# Fitting a helical minibinder to nucleoside 2-deoxyribosyltransferase

The surface this minibinder covers is a patch of helices flanked by loops on a bacterial nucleoside 2-deoxyribosyltransferase. Small and hydrophobic residues fill its middle, with charged side chains around the rim.

Target sequence: MKFYIASRLKNKQLVKEIHDKLERNGHEIISTWIREKNIMPYEMYEKAAKERAIQCIKEIGKCDIFILITDSEGAGMYTELGVAIQSINIKNTPKIYVIGNHLTRSMFFFYPNVKRFKTFDGVLEDINN

The binder has 78 residues and lays two helices across the patch.

Starting binder: HADQQRQQLRQQRQRLENQLVQIGMQLGAAVPQGNQPELEQLLQARDNVEEALDQVEDEMEELEEQEEQDEDDEDDSQ

Structure prediction before any mutation:
């Protein structure tokens, strides 16, 4: 299955652990953002930043499973969640999971097609049923 | 009084987070259609909301720092 993982950059270690578990279980990670970001400053890369955002939107549109890692702060994962919800409205994919310590932060985490788990292991169990 | 300000900041943060989800839904519809002017407008709106959210988060952090200073003077039950 193709996975897109939405998270803040500060959660890189958790995201890498999730990537490792997914790959060991024969899944593909299509969220490319964690492997790329070495090219800033913003002023010189506005066009590239827009192209990267469009690429992320297309990647979400191709995923089977979308995972949002909750955090007390951050913005980008909410936009990405919106893209995933609209993809469900258009073509009935992806399945959406929200994980971590802030499971009640947004009313959109209670959207009918969104499942909430404390940990990533809960997601793996749900996928295998 | 600080509790009221904190509650107002949390409400504003939630409104901005909800706006980001709604912009994301519009982006998800617009990218397959290839409507370049609409994509540019939505990406700009996203950037504006993200900047506003950063400001709210900064104000919440400043309020937290002020509360830590005030706790040295009085720390009774809430």
């Amino acid at each position: 299955m193709k996975f897109y993982i939405a998270s803040r950059l500060k959660n890189k270690q958790l995201v890498k652990e999730i990537h490792d578990k997914l790959e060991r279980n024969g899944h593909e990670i299509i969220s490319t953002w964690i492997r790329e970001k070495n090219i800033m400053p913003y002023e010189m890369y506005e066009k590239a930043a827009k192209e990267r955002a469009i690429q992320c939107i297309k990647e979400i549109g191709k995923c089977d499973i979308f995972i949002l890692i909750t955090d007390s702060e951050g913005a980008g994962m909410y936009t990405e969640l919106g893209v995933a919800i609209q993809s469900i409205n258009i073509k009935n994919t992806p399945k959406i999971y929200v994980i971590g310590n802030h499971l009640t932060r947004s009313m959109f985490f209670f959207y009918p097609n969104v499942k909430r788990f404390k940990t990533f292991d809960g997601v793996l169990e749900d996928i295998n049923n | 009084h600080a509790d009221q300000q904190r509650q107002q900041l949390r409400q504003q943060r939630q409104r901005l987070e909800n706006q980001l989800v709604q912009i994301g839904m519009q982006l998800g519809a617009a990218v397959p259609q290839g409507n370049q002017p609409e994509l540019e407008q939505l990406l700009q709106a996203r950037d504006n909301v993200e900047e506003a959210l950063d400001q709210v988060e900064d104000e919440m952090e400043e309020l937290e720092e002020q509360e830590e200073q005030d706790e040295d003077d009085e720390d009774d039950s809430q």

All structures and changes in binding here come from computation, not experiment. At each step, a script makes substitutions in the running best, initially the starting binder.

## 1. N18T/R46V

Binder N18, on helix 1, touches target F108, while R46, on helix 2, meets target T79. Predicted affinity is about the same after substitution. T18 keeps its contact and V46 only grazes T79, suggesting that the long arginine contributes little. Neither change is kept.

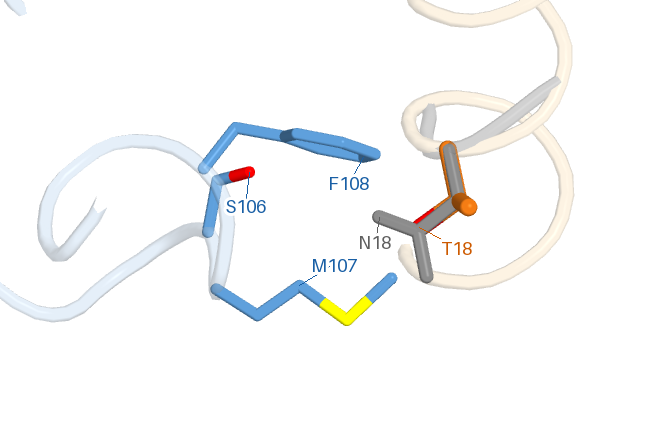
N18T, with the old side chain gray, the new one orange, and target S106, M107 and F108 blue. Only one of the repeated predictions is pictured each time, with dashes for its possible hydrogen bonds; a bond that most other predictions lack is treated as absent in the text.

## 2. R13K/M25W

On helix 1, R13 lies against the like-charged target R105, and M25 nestles among target G82, I85, Q86 and F108. The pair is expected to hurt. K13 hydrogen-bonds to the target's S72 backbone but stays near R105. W25 reaches target Y111 and hydrogen-bonds to Q86, yet leaves G82, perhaps because a rigid ring fits less snugly than methionine.

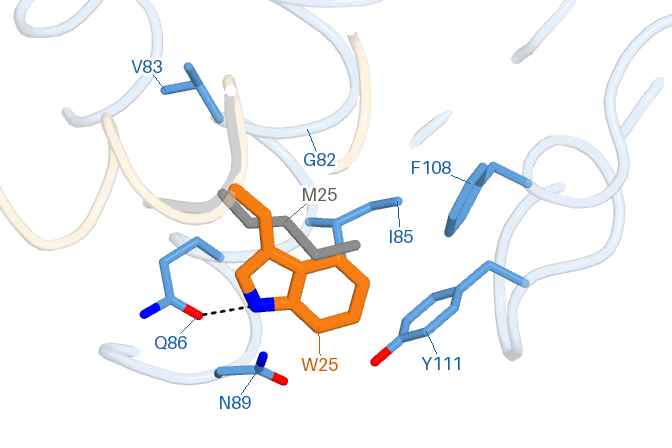
M25W among target G82, I85, Q86, F108 and Y111.

## 3. N18Y/M25T

Binder N18 and M25 both touch target F108. With these replacements, the modelled interaction gets much weaker. Y18 still meets F108, but T25 loses both it and target I85, and the backbone hydrogen bond from binder G24 to target V83 disappears. Threonine may be too short, though the tyrosine could share the blame.

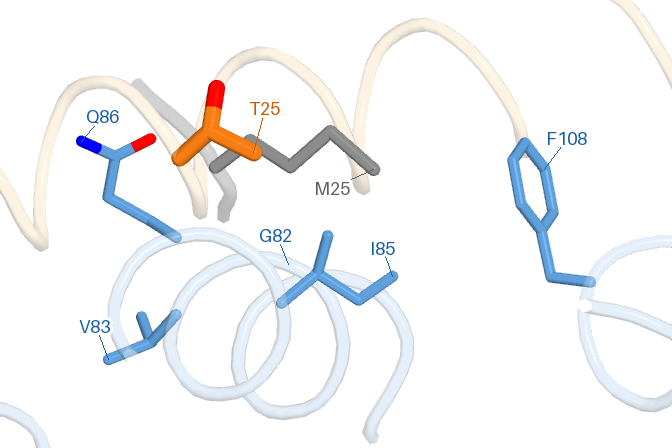
M25T beside target G82, I85, Q86 and F108.

## 4. L20F/E50D

L20 on helix 1 rests against target A75 and Y78, and E50 on helix 2 also meets A75. This variant comes out behind in the prediction. F20 keeps leucine's partners, D50 hardly reaches A75, and binder R13, M25 and E57 lose some packing. The bulkier ring may nudge the helices out of position.

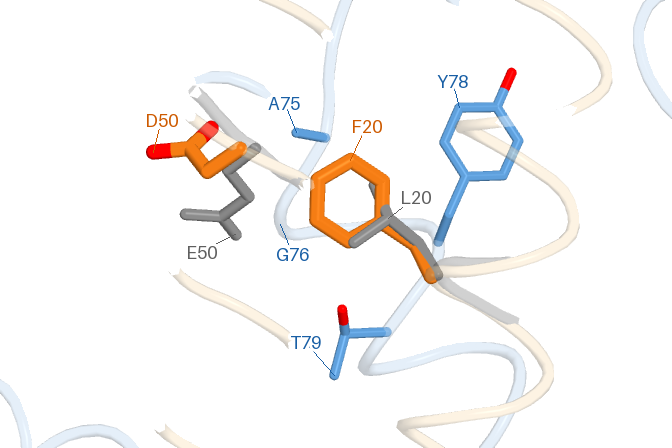
L20F and E50D near target A75, Y78 and T79.

## 5. E17Q/L27T

On helix 1, E17 touches target Y78 and forms a salt bridge with R105, while L27 contacts target I57. Predicted affinity is lower for this pair. Q17 gives up the salt bridge and hydrogen-bonds to Y78, and T27 stays against I57. The cost could lie in the lost charge pairing or in poorer hydrophobic cover for I57.

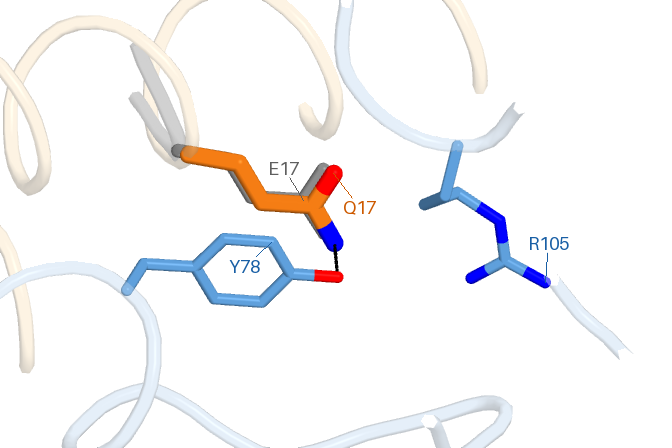
E17Q with target Y78 and R105.

## 6. E17I/E57Y

Binder E17 is again the salt-bridge partner of target R105. E57, on helix 2, hydrogen-bonds to the target's G74 backbone but sits near the negative E73. The substitutions are predicted to improve binding, and this becomes the running best.

I17 lies against target Y78, R105 and S106, and Y57 keeps the backbone bond while covering E73 and G74. Binder N18 gains hydrogen bonds to target S106 and M107, and binder Q22 reaches F108. Relieved repulsion and broader packing are plausible reasons, though neither substitution is tested alone.

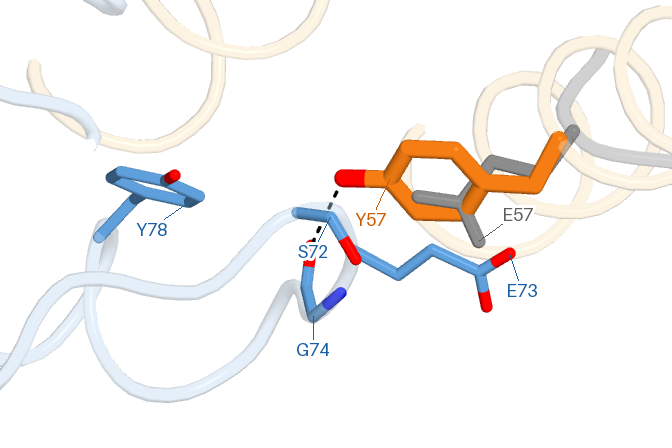
E57Y beside target S72, E73, G74 and Y78.

## 7. L20A/G24A

Binder L20 covers target A75 and Y78, and G24, a turn further along, shares a backbone hydrogen bond with target V83. The alanines are expected to hurt badly. A20 merely brushes target T79, while A24 presses on T79 and G82 without the hydrogen bond. One probably leaves a gap, and the other may obstruct a close approach.

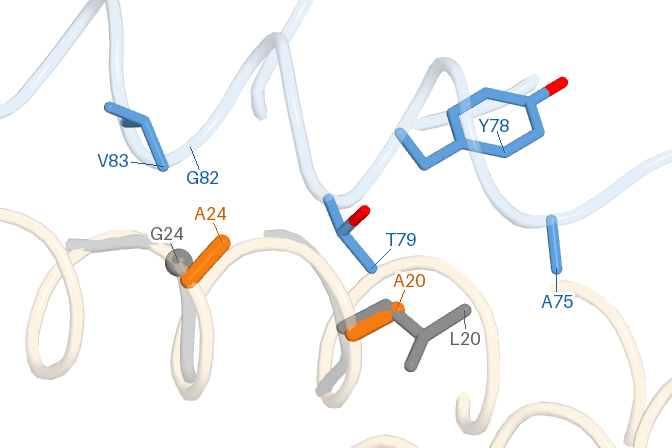
G24A and L20A facing target A75, Y78, T79, G82 and V83.

## 8. R13A/Y57D

Binder R13 leans on target R105, and Y57 on target E73 and G74. Predicted affinity is far lower with these changes. A13 scarcely reaches R105. D57 keeps the bond to the G74 backbone but returns a negative charge beside E73, so repulsion and lost packing may both contribute.

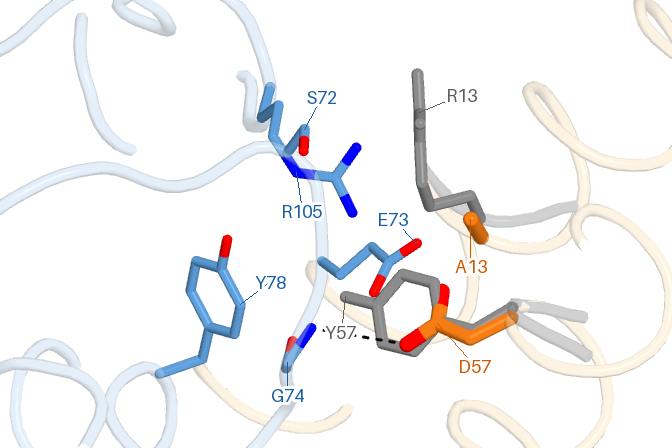
Y57D and R13A with target E73, G74 and R105.

## 9. Q14H/L53R

Q14 on helix 1 skims target T104, R105 and M107, while L53 on helix 2 sits against target A75. The variant comes out far behind in the prediction. H14 and R53 hydrogen-bond to the target backbone at R105 and G74 respectively, but binder I17, N18 and L20 all lose contacts. The new bonds seem to come at the expense of the existing fit.

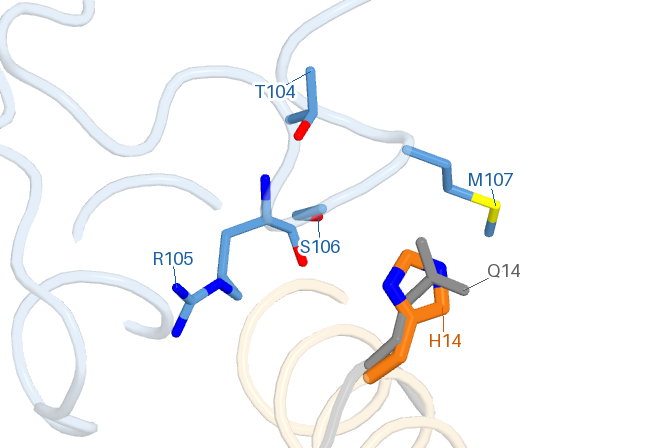
Q14H alongside target T104, R105, S106 and M107.

## 10. V21D/V31W

On helix 1, V21 touches the rings of target Y78 and F108, and V31 meets target I57 and K58. Replacing them is predicted to impair binding severely. The binder cannot be placed reliably, so its new contacts are unknown. Burying aspartate among aromatic rings is probably costly, and tryptophan may be too large.

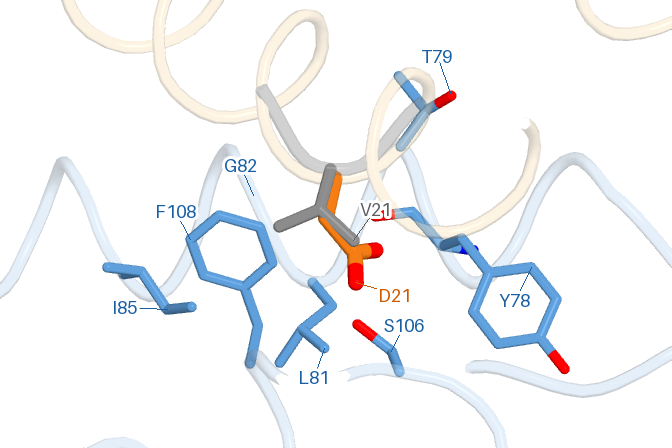
V21D laid onto the earlier design's pose, near target Y78, L81 and F108.

## 11. M25P/Y57Q

In the running best, M25 contacts target G82, I85 and F108, and Y57 covers target E73 and G74. The modelled interaction gets far weaker, with no dependable bound arrangement. Proline lacks the backbone hydrogen that a helix relies on, so distortion of helix 1 is a reasonable guess, possibly compounded by losing the tyrosine.

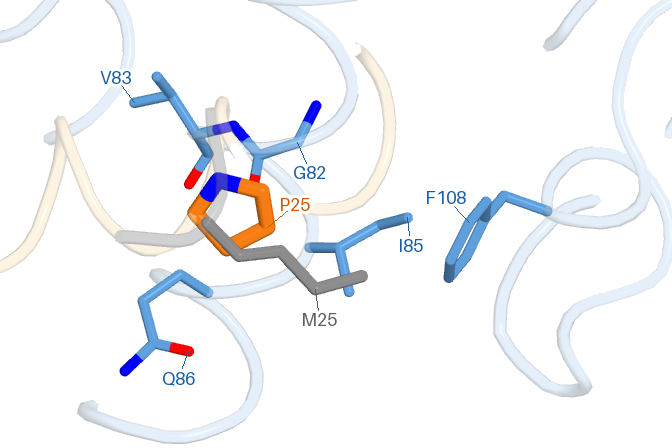
M25P overlaid on the earlier pose, by target G82, I85 and F108.

## 12. I17A/D72G

Binder I17 touches target Y78, R105 and S106, whereas D72, late in helix 2, has no lasting partner. Predicted binding is essentially unchanged, and the running best stays. A17 contacts only Y78, which suggests that isoleucine's extra reach is not essential.

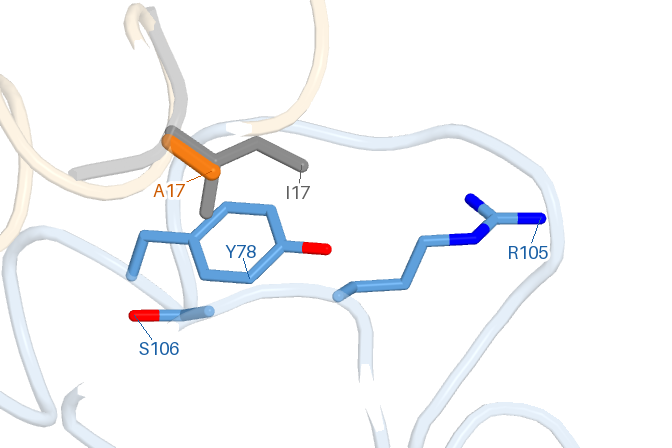
I17A with target Y78, R105 and S106.

## 13. N18Q/E50D

Binder N18 hydrogen-bonds to target S106 and the M107 backbone and touches F108, while binder E50 meets A75. The variant comes out level in the prediction and is not kept. Q18 retains only F108, and D50 stays on A75, so those hydrogen bonds look dispensable. Tolerance of E50D here also casts suspicion on L20F in step 4.

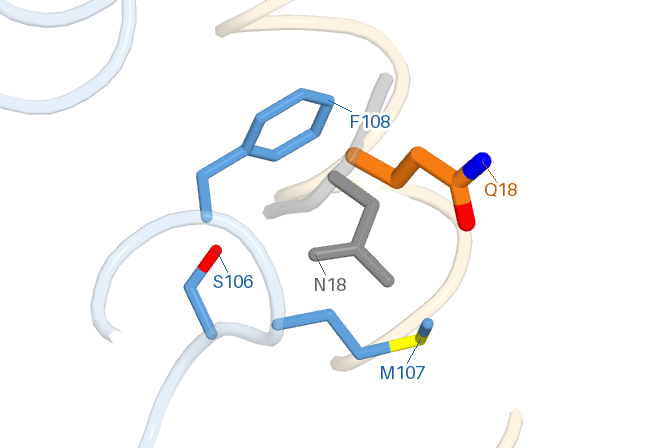
N18Q next to target S106, M107 and F108.

## 14. I17K/E50K

Binder I17 lies against target Y78, R105 and S106, and E50 against target A75. The lysines are expected to hurt greatly. No trustworthy pose emerges to explain why, although K17 would bring positive charge close to R105.

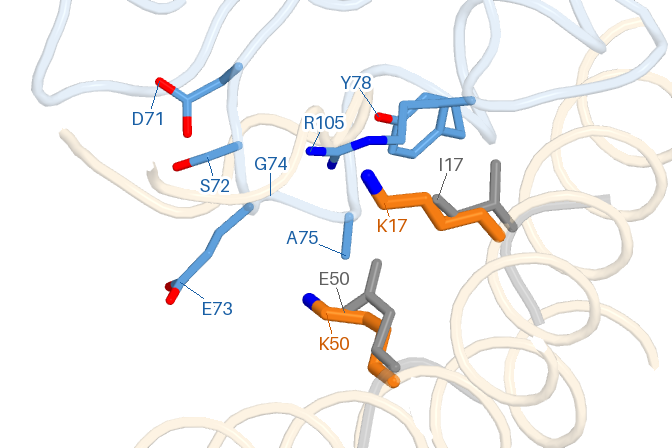
I17K and E50K superimposed on the earlier pose, with target A75, Y78 and R105.

## 15. L20F/E40R

Binder L20 touches target A75 and Y78, and E40, on helix 2, forms a salt bridge with target K50. Predicted affinity is much lower, and the binder's placement is uncertain. Arginine would turn attraction to K50 into repulsion, perhaps adding to crowding by the phenylalanine.

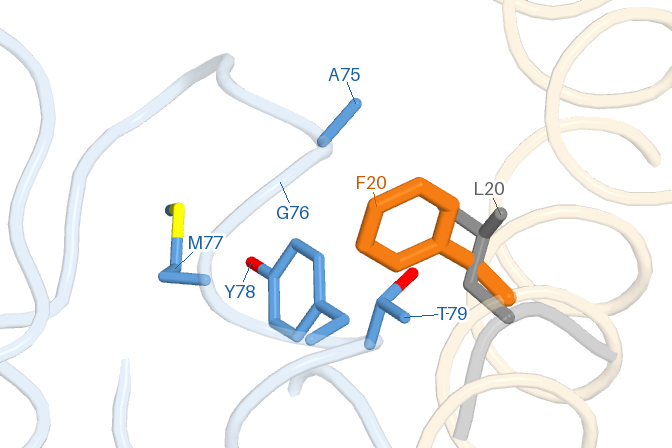
L20F set onto the earlier pose, near target A75, Y78 and T79.

## 16. A29V/E50Q

A29 on helix 1 contacts target Q86, and binder E50 contacts A75. The modelled interaction holds about steady, leaving the running best in place. Both new residues keep the same partners, suggesting that position 29 has spare room and position 50 does not need a negative charge.

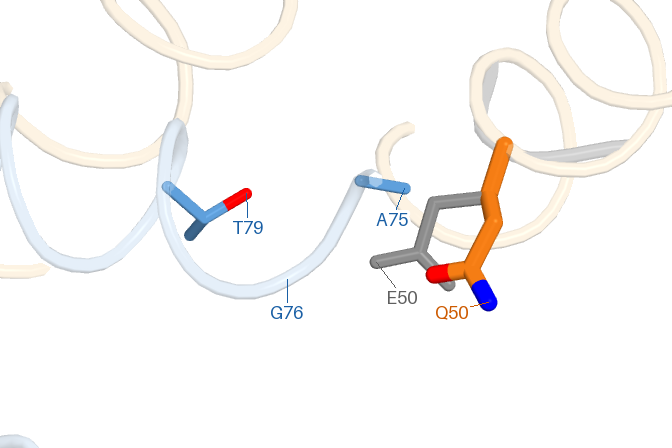
E50Q beside target A75, G76 and T79.

## 17. Q36D/Y57L

Q36 on helix 2 has no consistent target contact, while Y57 covers target E73 and bonds to the G74 backbone. The pair is predicted to impair binding. D36 only brushes target K50, and L57 keeps E73 but loses G74 entirely. Simply being uncharged may not be enough at position 57.

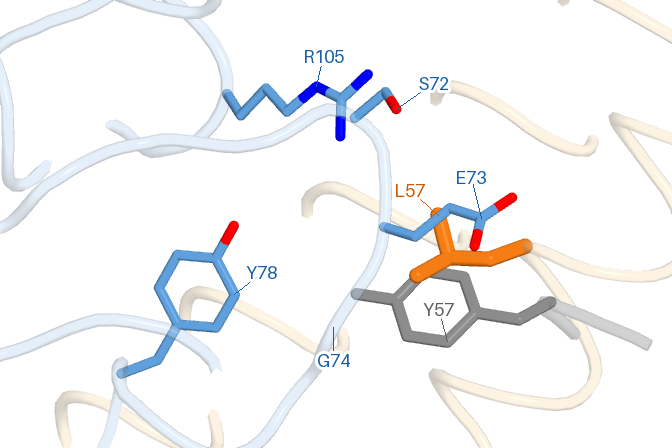
Y57L with target S72, E73 and G74.

## 18. H1S/E61R

H1, at the binder's tip, makes no stable contact, and E61 on helix 2 sits near the like-charged target E73. This variant comes out ahead in the prediction and becomes the running best. S1 remains unengaged, while R61 forms a salt bridge with E73. Turning repulsion into attraction is the likely explanation, although the substitutions are not tested separately.

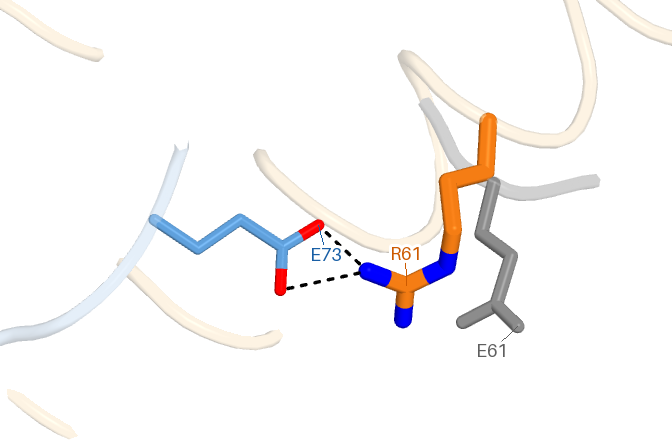
E61R and target E73.

## What this target wants from a binder

The best design overall carries H1S/E17I/E57Y/E61R, and its predicted affinity is far higher than the starting binder's, with a confidently modelled interface.

Final binder: SADQQRQQLRQQRQRLINQLVQIGMQLGAAVPQGNQPELEQLLQARDNVEEALDQVYDEMRELEEQEEQDEDDEDDSQ

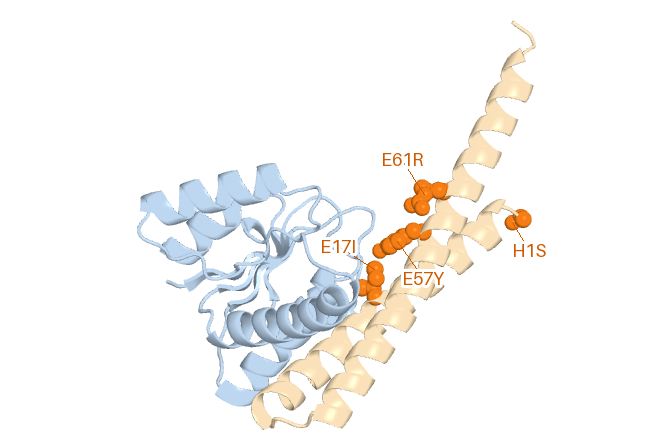
The final complex, with the target pale blue, the binder pale orange and the substituted side chains as orange spheres.

The predictions favor a closely fitted hydrophobic core: binder L20 and V21 against target Y78, M25 reaching I85 and F108, L53 over A75, and glycine at 24 where the backbones meet. Variants that resize these residues, charge them or introduce proline all fall behind, though paired substitutions leave individual blame uncertain.

At the rim, they favor complementary charge. Near target E73, that means tyrosine at binder position 57, able to pack and hydrogen-bond to G74, and arginine at 61, with acids avoided at both. Binder position 40 is best left acidic opposite target K50. Beside target Y78 and R105, position 17 suits a nonpolar residue such as isoleucine or alanine, and lysine looks risky. Binder positions 18, 29, 46 and 50 accept modest changes, but extra hydrogen bonds appear to be a poor trade whenever they disturb the core.